# Mutational analysis of a minibinder against a molybdopterin synthase sulfur carrier subunit

The target is the molybdopterin synthase sulfur carrier subunit from Actinomycetes.

Target sequence: MRITLVIPQMLRSTADGAGRLRLSLEDRATLRQLLDELAISHPALERRLRDETRTLRRYVNFYVDGTECRALDGAATTLSDGAEVRIVPSVAGG

Starting binder sequence: SNRVRRMQKKAAEYVKTGKKIIEKFRKAGRLREVEEPANFLAGASKGFKEAVKKGRLRDAATYLIDIRDATKMLQKKLKEWKAQ

In silico complex, binder last:
Amino acid sequence: MRITLVIPQMLRSTADGAGRLRLSLEDRATLRQLLDELAISHPALERRLRDETRTLRRYVNFYVDGTECRALDGAATTLSDGAEVRIVPSVAGG
Amino acid sequence: SNRVRRMQKKAAEYVKTGKKIIEKFRKAGRLREVEEPANFLAGASKGFKEAVKKGRLRDAATYLIDIRDATKMLQKKLKEWKAQ
Repeated sequence: MRITLVIPQMLRSTADGAGRLRLSLEDRATLRQLLDELAISHPALERRLRDETRTLRRYVNFYVDGTECRALDGAATTLSDGAEVRIVPSVAGG
Repeated sequence: SNRVRRMQKKAAEYVKTGKKIIEKFRKAGRLREVEEPANFLAGASKGFKEAVKKGRLRDAATYLIDIRDATKMLQKKLKEWKAQ
């Protein structure tokens, strides 16, 4: 299963300047499993996305195909083949 | 501890510098040009303060890096504007 991760300008240095990463995941992988894979391949990026308890950071939003993940199942949100996950820094916390 | 105080001092200085730049863009009607780094700075500043309060020093150090990076991007945007 292929997922596109869209990286905001502020975090691109943690991915060698890339604005998009293509990730191969197991079928029906969750957002959490995407981030677990990212912790292996791009650990500096992952540290900006999850706190030291591996919980999604408050001031970072994740949009799964245009829907913010907290309106879905949060980190447990299941991803579809070809899904776009967009990382968006936020001031609102939540 | 001395490490926490040094992080707080550095964070405060970067935030002060970044906010001055944001204000310059705001006064010129150009706030949209710095929206992403401004939002990133604001969120990282809140995250830093929360992490320090909770004693989560690894998280605080990561937020300090985020604060620094946001201010550096704001400085870059200002330099680009002055070169016009």

The structures and binding effects described here, however plausible, are computed predictions rather than measurements.

## Charged contacts and the binder's helical faces

The first variant places arginine and glutamine in place of the binder's Asp59 and Asp66, respectively. Predicted affinity falls sharply relative to the parent, the best design so far, which here is the starting sequence. In the parent, Asp59 forms a salt bridge with target Arg57, and Asp66 forms one with target Arg48. The variant cannot be placed reliably on the target, plausibly because both acidic partners of these arginines are gone.

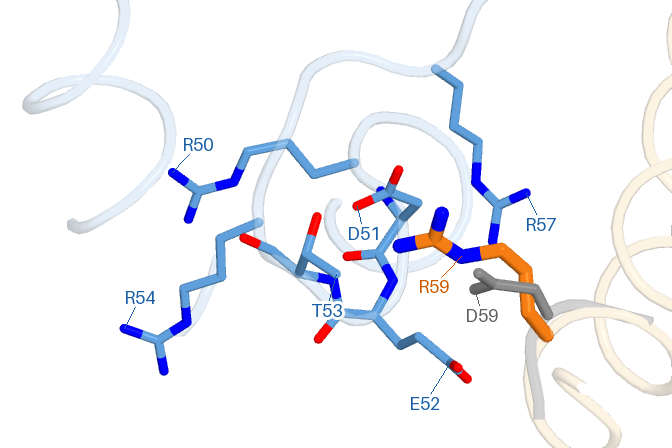
Arginine in place of Asp59, laid onto the parent's pose near target Asp51, Glu52 and Arg57, with the old side chain gray, the new one orange and target residues blue. In every panel, a dashed line is a polar contact in that particular model; the description keeps to bonds found in a majority of the models.

Valine in place of Ile21, in helix 1 of the binder, is predicted to be tolerated. Neither residue makes lasting contact with the target, so shortening this side chain appears to cost the interface nothing. With no clear gain, the parent is retained.

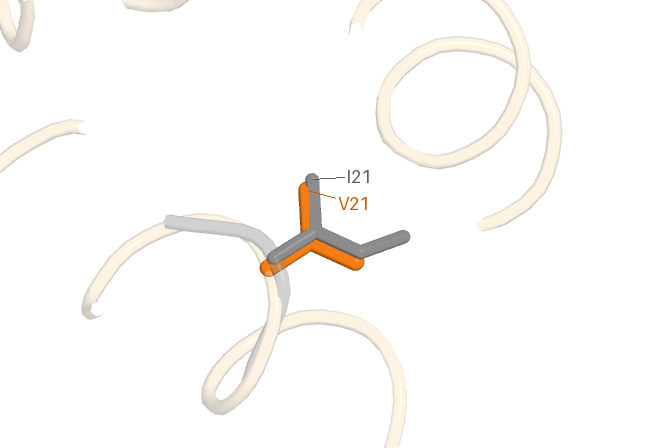
Valine in place of Ile21, with no target residue near enough to draw.

Helix 2 next receives tryptophan in place of Asn39 and tyrosine in place of both Gly43 and Lys46. The modelled interface deteriorates severely. In the parent, Asn39 rests against target Val91, Lys46 lies on target Tyr59 and hydrogen-bonds to the Val91 backbone, and Gly43 grazes both. No dependable binding pose emerges, suggesting that this face cannot accommodate so much aromatic bulk at once.

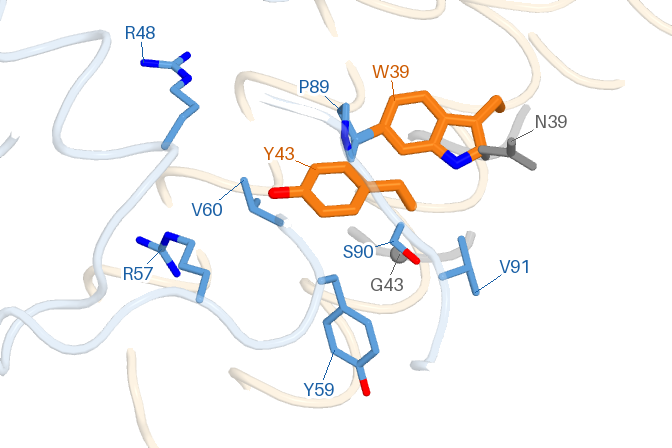
Tryptophan in place of Asn39 and tyrosine in place of Gly43, near target Tyr59, Pro89, Ser90 and Val91.

## The surface around target Arg57, Arg58 and Tyr59

With arginine in place of Tyr63 and tryptophan in place of Ile65, both in helix 3, predicted affinity is much lower. The binder's Tyr63 hydrogen-bonds to target Arg57, whereas Arg63 loses that bond and sets one positive charge beside another. Trp65 only brushes target Arg47 and Arg48, and the binder's Arg68 now approaches Arg48. Electrostatic repulsion is a likely contributor.

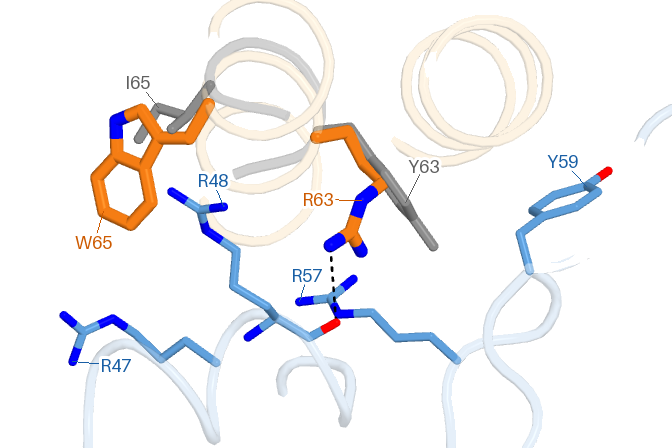
Arginine in place of Tyr63 and tryptophan in place of Ile65, near target Arg47, Arg48, Arg57 and Tyr59.

The combination of glutamate in place of Gly47, asparagine in place of Tyr63 and tyrosine in place of Lys77 is predicted to be advantageous. The binder's Glu47 reaches target Arg58 and Tyr59, and Asn63 hydrogen-bonds to Tyr59 instead of Arg57. Tyr77, like the lysine, scarcely meets target Gln9. Elsewhere, the binder's Phe40 and Ala44 close onto Tyr59 and Glu36 onto target Pro89, while Lys46 loses its contacts and Glu50 its hydrogen bond to Tyr59. Repacking around this target tyrosine may explain the gain, although no single mutation can be credited. All three are carried forward in the new parent.

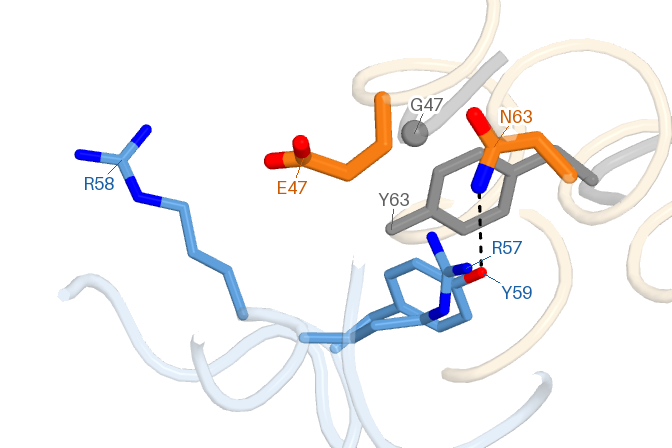
Asparagine in place of Tyr63 and glutamate in place of Gly47, beside target Arg57, Arg58 and Tyr59.

A variant with leucine in place of Gly43, aspartate in place of Glu47 and threonine in place of Asp66 is inferior by the score. Leu43 adds packing against target Tyr59, Ser90 and Ala92, and Asp47 pairs with target Arg58. Thr66, however, gives up the aspartate's salt bridge to target Arg48 and its hydrogen bond to Tyr59, and the binder's Glu36 leaves target Pro89. The losses seem to outweigh the new contacts.

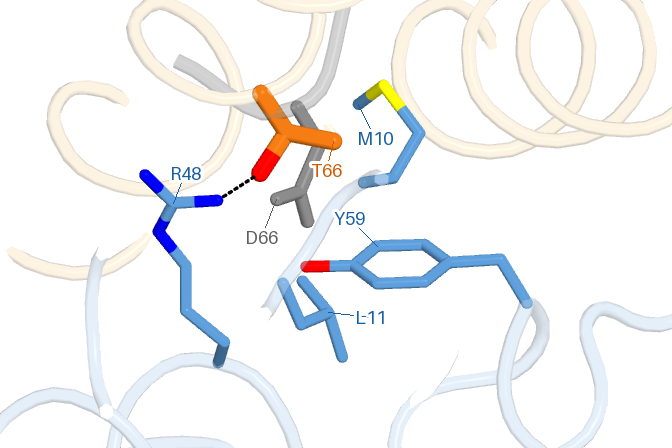
Threonine in place of Asp66, near target Met10, Leu11, Arg48 and Tyr59.

Predicted affinity is essentially unchanged by leucine in place of Phe40 together with methionine in place of Glu50, and the parent stays. The binder's Leu40 keeps the phenylalanine's contacts with target Met10, Tyr59 and Pro89 but no longer reaches Leu11, so an aliphatic side chain may suffice on this hydrophobic patch. Glu50 only grazes target Arg58 in this parent, leaving little for the methionine to disrupt.

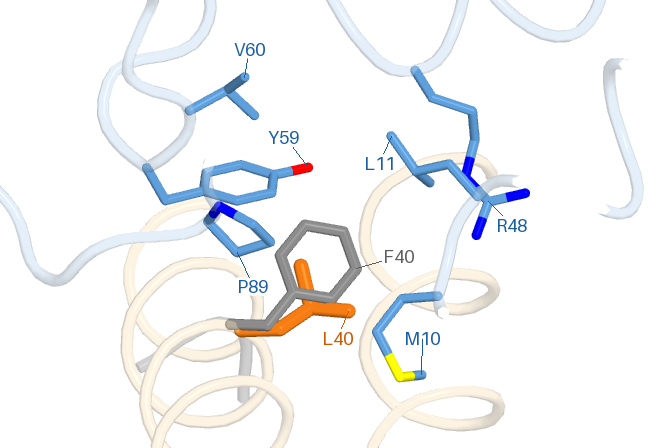
Leucine in place of Phe40, among target Met10, Leu11, Tyr59 and Pro89.

When the binder takes tyrosine in place of Ala42, alanine in place of Gly43 and phenylalanine in place of Ile65, the modelled interface deteriorates. Tyr42 finds no stable partner, Ala43 meets target Tyr59, and the backbone of Phe65 hydrogen-bonds to target Arg48. Meanwhile, the binder's Glu47 loses its packing against target Arg58, as does Asp66 against Arg48, and Arg68 draws close to the like-charged Arg48. The added volume may unsettle neighbouring contacts.

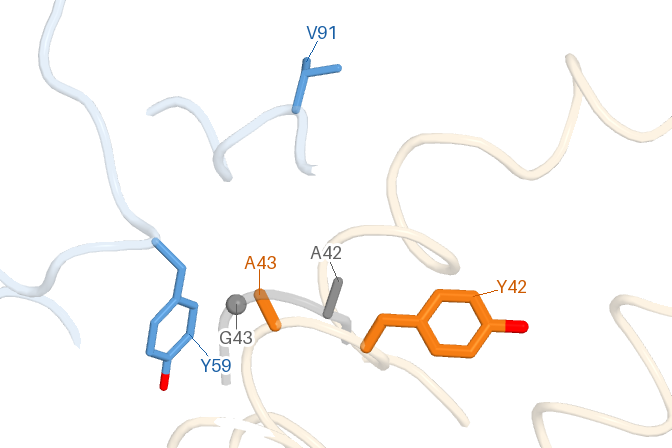
Alanine in place of Gly43 and tyrosine in place of Ala42, near target Tyr59 and Val91.

Introducing methionine in place of Pro37 and tyrosine in place of both Glu47 and Asp66 is predicted to be highly damaging. Pro37 has only a glancing contact with target Met10, but the binder's two acids engage target Arg58 and Arg48, respectively, and both touch Tyr59. The variant's position on the target is uncertain. Exchanging these carboxylates for large neutral rings probably spoils both charge pairing and fit.

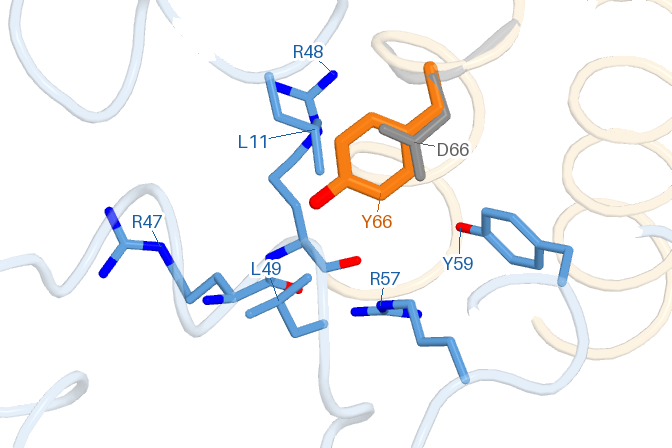
Tyrosine in place of Asp66, laid onto the parent's pose near target Arg48, Arg57 and Tyr59.

Leucine in place of Glu47, combined with serine in place of Asp59, makes predicted affinity fall steeply. Leu47 still touches target Tyr59 but leaves Arg58. Ser59 hydrogen-bonds to target Glu52 through its backbone, yet lacks the salt bridge to Arg57, and the binder's Phe40 and Ala44 come away from Tyr59. Although serine removes a negative charge from beside target Asp51 and Glu52, neither that relief nor a new hydrogen bond from the binder's Asn63 to Arg57 appears to compensate.

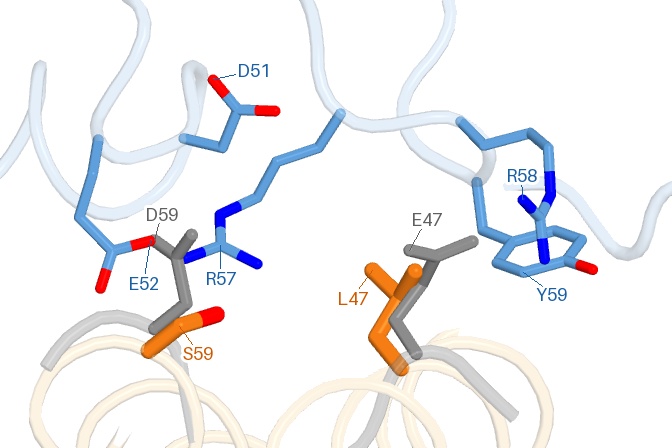
Serine in place of Asp59 and leucine in place of Glu47, near target Asp51, Glu52, Arg57, Arg58 and Tyr59.

## Helix 3 and the neighbourhood of target Arg48

With leucine in place of the binder's Ile65 as the only mutation, predicted affinity rises. Both residues make only marginal contact with target Arg48, so the contacts do not explain the gain. Leucine generally suits a helix better than the β-branched isoleucine, which may help support this segment. The variant becomes the parent.

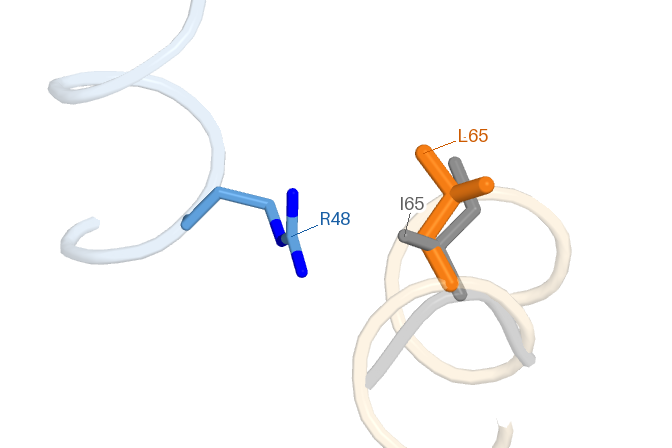
Leucine in place of Ile65, beside target Arg48.

Lysine in place of the binder's Asp66 is, on its own, predicted to be severely damaging. The aspartate links two target residues, forming a salt bridge with Arg48 and a hydrogen bond with Tyr59. Lysine would face the arginine with a like charge, and the complex no longer adopts a credible pose. Together with the glutamine, threonine and tyrosine variants, this suggests that the site needs a carboxylate.

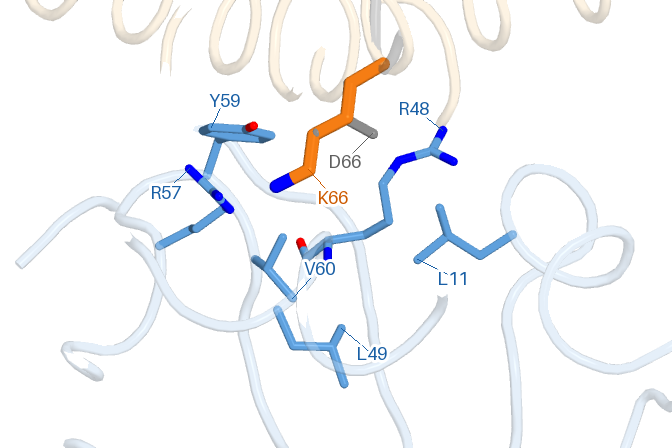
Lysine in place of Asp66, laid onto the parent's pose near target Arg48, Arg57 and Tyr59.

A variant carrying only tryptophan in place of Asn63 is far inferior by the score. The indole spreads over target Arg57, Arg58 and Tyr59 but sacrifices the asparagine's hydrogen bond to Tyr59. The binder's Asp66 gains a salt bridge to Arg57, while Phe40 leaves target Leu11, Ala44 leaves Tyr59, and Arg68 nears target Arg48. The large ring seems to shift the binder, gaining local contact at the expense of the wider fit.

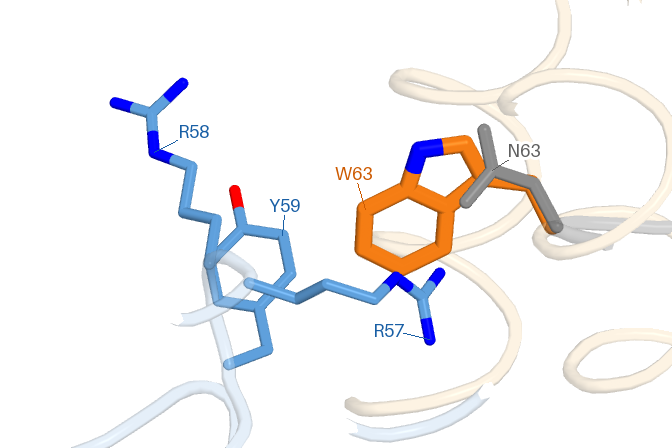
Tryptophan in place of Asn63, against target Arg57, Arg58 and Tyr59.

Predicted affinity drops markedly with methionine in place of Glu47 and tyrosine in place of Asp69. In the current parent, these binder acids form salt bridges with target Arg58 and Arg48, respectively. Neither replacement can pair with an arginine in that way, and no trustworthy arrangement of the complex is found. The cost cannot be divided between the two mutations.

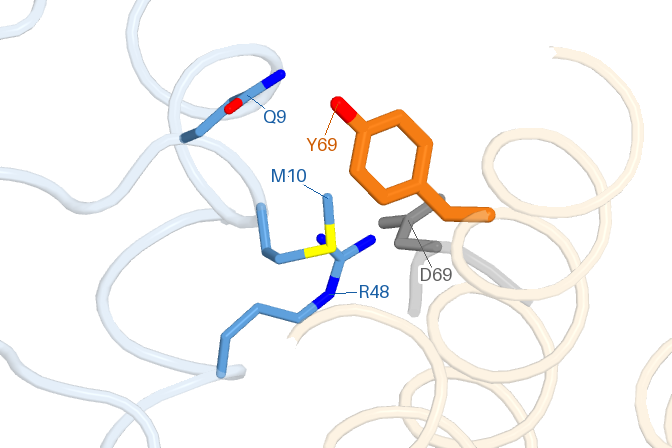
Tyrosine in place of Asp69, near target Gln9, Met10 and Arg48.

## The hydrophobic patch and the junction of helices 2 and 3

The next variant has arginine in place of Glu36, lysine in place of Glu50 and serine in place of Asp59. Its modelled interface deteriorates greatly. Arg36 holds only loosely to target Met10 and Pro89, where the glutamate sits snugly. Lys50 turns a salt bridge with target Arg58, present in this parent, into a like-charge encounter, and the binder's Glu47 also loses its bridge there. Ser59 hardly reaches target Glu52 or Arg57. Again, stripping acids from this face appears to undermine charge complementarity.

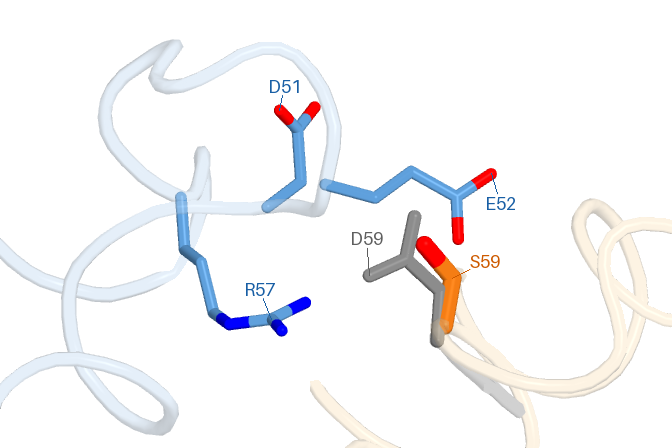
Serine in place of Asp59, near target Asp51, Glu52 and Arg57.

Tyrosine in place of the binder's Phe40 is predicted to be tolerated, without displacing the parent. Like leucine, it keeps contact with target Met10, Tyr59 and Pro89 while losing Leu11; the binder's Asp66 also ceases to pack against target Arg48. The patch seems to accept several large, mostly nonpolar side chains, with no evident reward for a hydroxyl group.

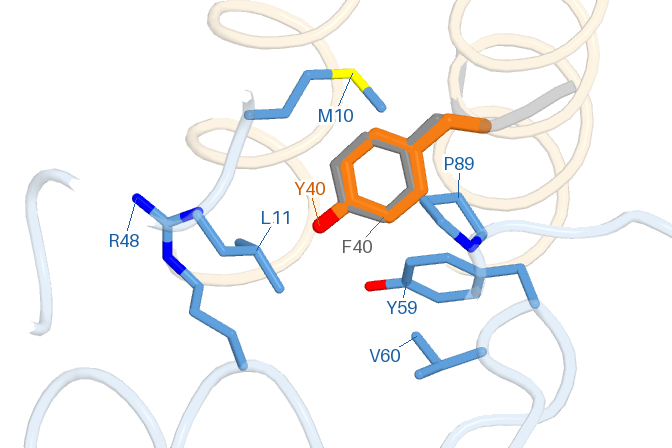
Tyrosine in place of Phe40, among target Met10, Leu11, Tyr59 and Pro89.

The score scarcely moves with tyrosine in place of Leu57, at the start of the binder's helix 3, so the parent is kept. The leucine only skims target Glu52, and the tyrosine makes no persistent contact. This position apparently contributes little to recognition.

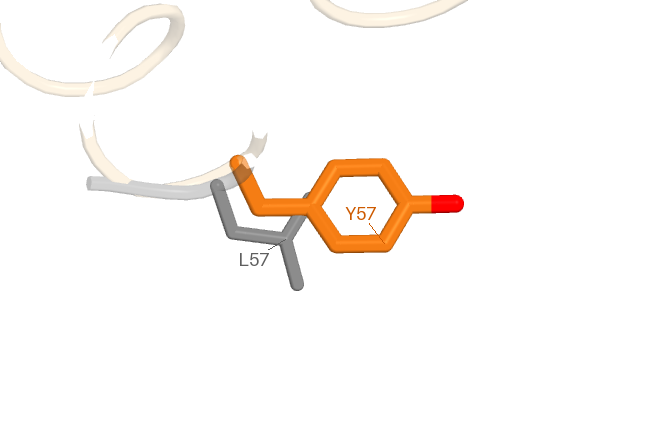
Tyrosine in place of Leu57, with no target residue within drawing range.

With alanine in place of Pro37 and isoleucine in place of Thr62, the modelled interface improves. The binder's Ile62 preserves the threonine's packing against target Arg48 and Arg57 and extends it to Arg47, plausibly by lying along the nonpolar stems of these side chains. Ala37 remains as lightly engaged with target Met10 as the proline, but may make helix 2 more regular. Either mutation could be responsible, and both pass into the new parent.

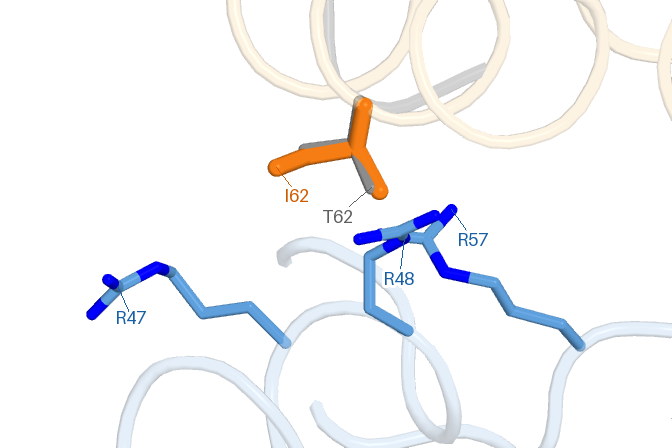
Isoleucine in place of Thr62, among target Arg47, Arg48 and Arg57.

Asparagine in place of Arg56, in the binder's loop, paired with glutamine in place of Ile62, gives a much lower predicted affinity. Asn56 exchanges the arginine's packing against target Glu52 for a hydrogen bond. Gln62 retains contact with target Arg47 but loses Arg48 and Arg57. This fits a preference for a branched side chain at position 62, though losing the positive charge beside Glu52 may also matter.

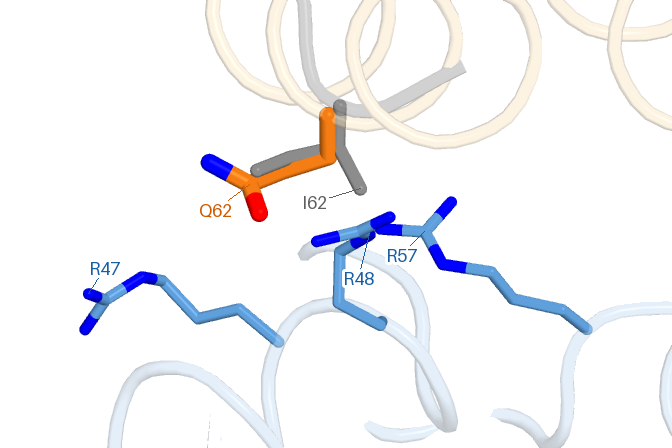
Glutamine in place of Ile62, near target Arg47, Arg48 and Arg57.

## Requirements of the target surface

The best design overall is the parent formed by introducing Ala37 and Ile62, which also inherits Glu47, Asn63, Leu65 and Tyr77. It is far superior to the starting binder by the score, and its interface is predicted with confidence.

Final binder sequence: SNRVRRMQKKAAEYVKTGKKIIEKFRKAGRLREVEEAANFLAGASKEFKEAVKKGRLRDAAINLLDIRDATKMLQKYLKEWKAQ

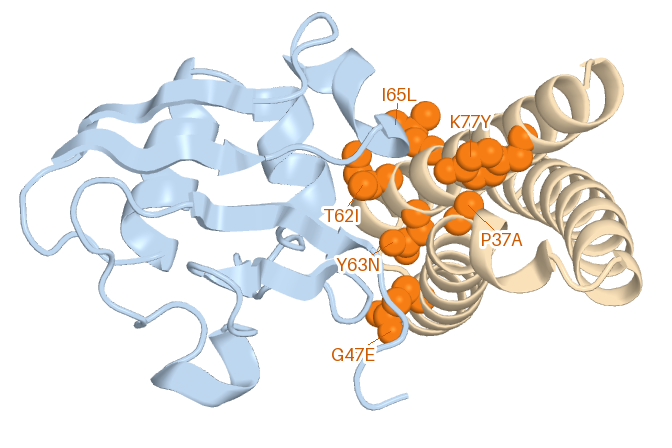
The whole final complex, with the target pale blue, the binder pale orange and the side chains that differ from the start shown as orange spheres.

The predictions favor an acidic binder face opposite the target's arginines. Binder Asp66 and Asp69 pair with target Arg48, Asp59 with Arg57, and Glu47 and Glu50 with Arg58. The evidence is firmest for Asp66, the only one of these mutated alone. Every variant that replaces Asp59, Glu47 or Asp69 also fares worse, though always with other mutations present, whereas Glu50 appears more dispensable.

Between these charges, the models favor close packing around target Tyr59, with binder Ala44 against the ring and a compact hydrogen-bonding residue, asparagine, at position 63. Position 40 suits a large, mostly nonpolar side chain against target Met10 and Pro89, flanked by binder Glu36 and Met73. Isoleucine at position 62 fits among the target's arginine stems, and leucine is preferred at 65.

The predictions argue against positive charges facing target Arg48, Arg57 or Arg58, against trading the paired acids for neutral residues, and against tryptophan at binder position 63. More tentatively, they discourage enlarging the binder's Gly43 or placing aromatic rings at position 65.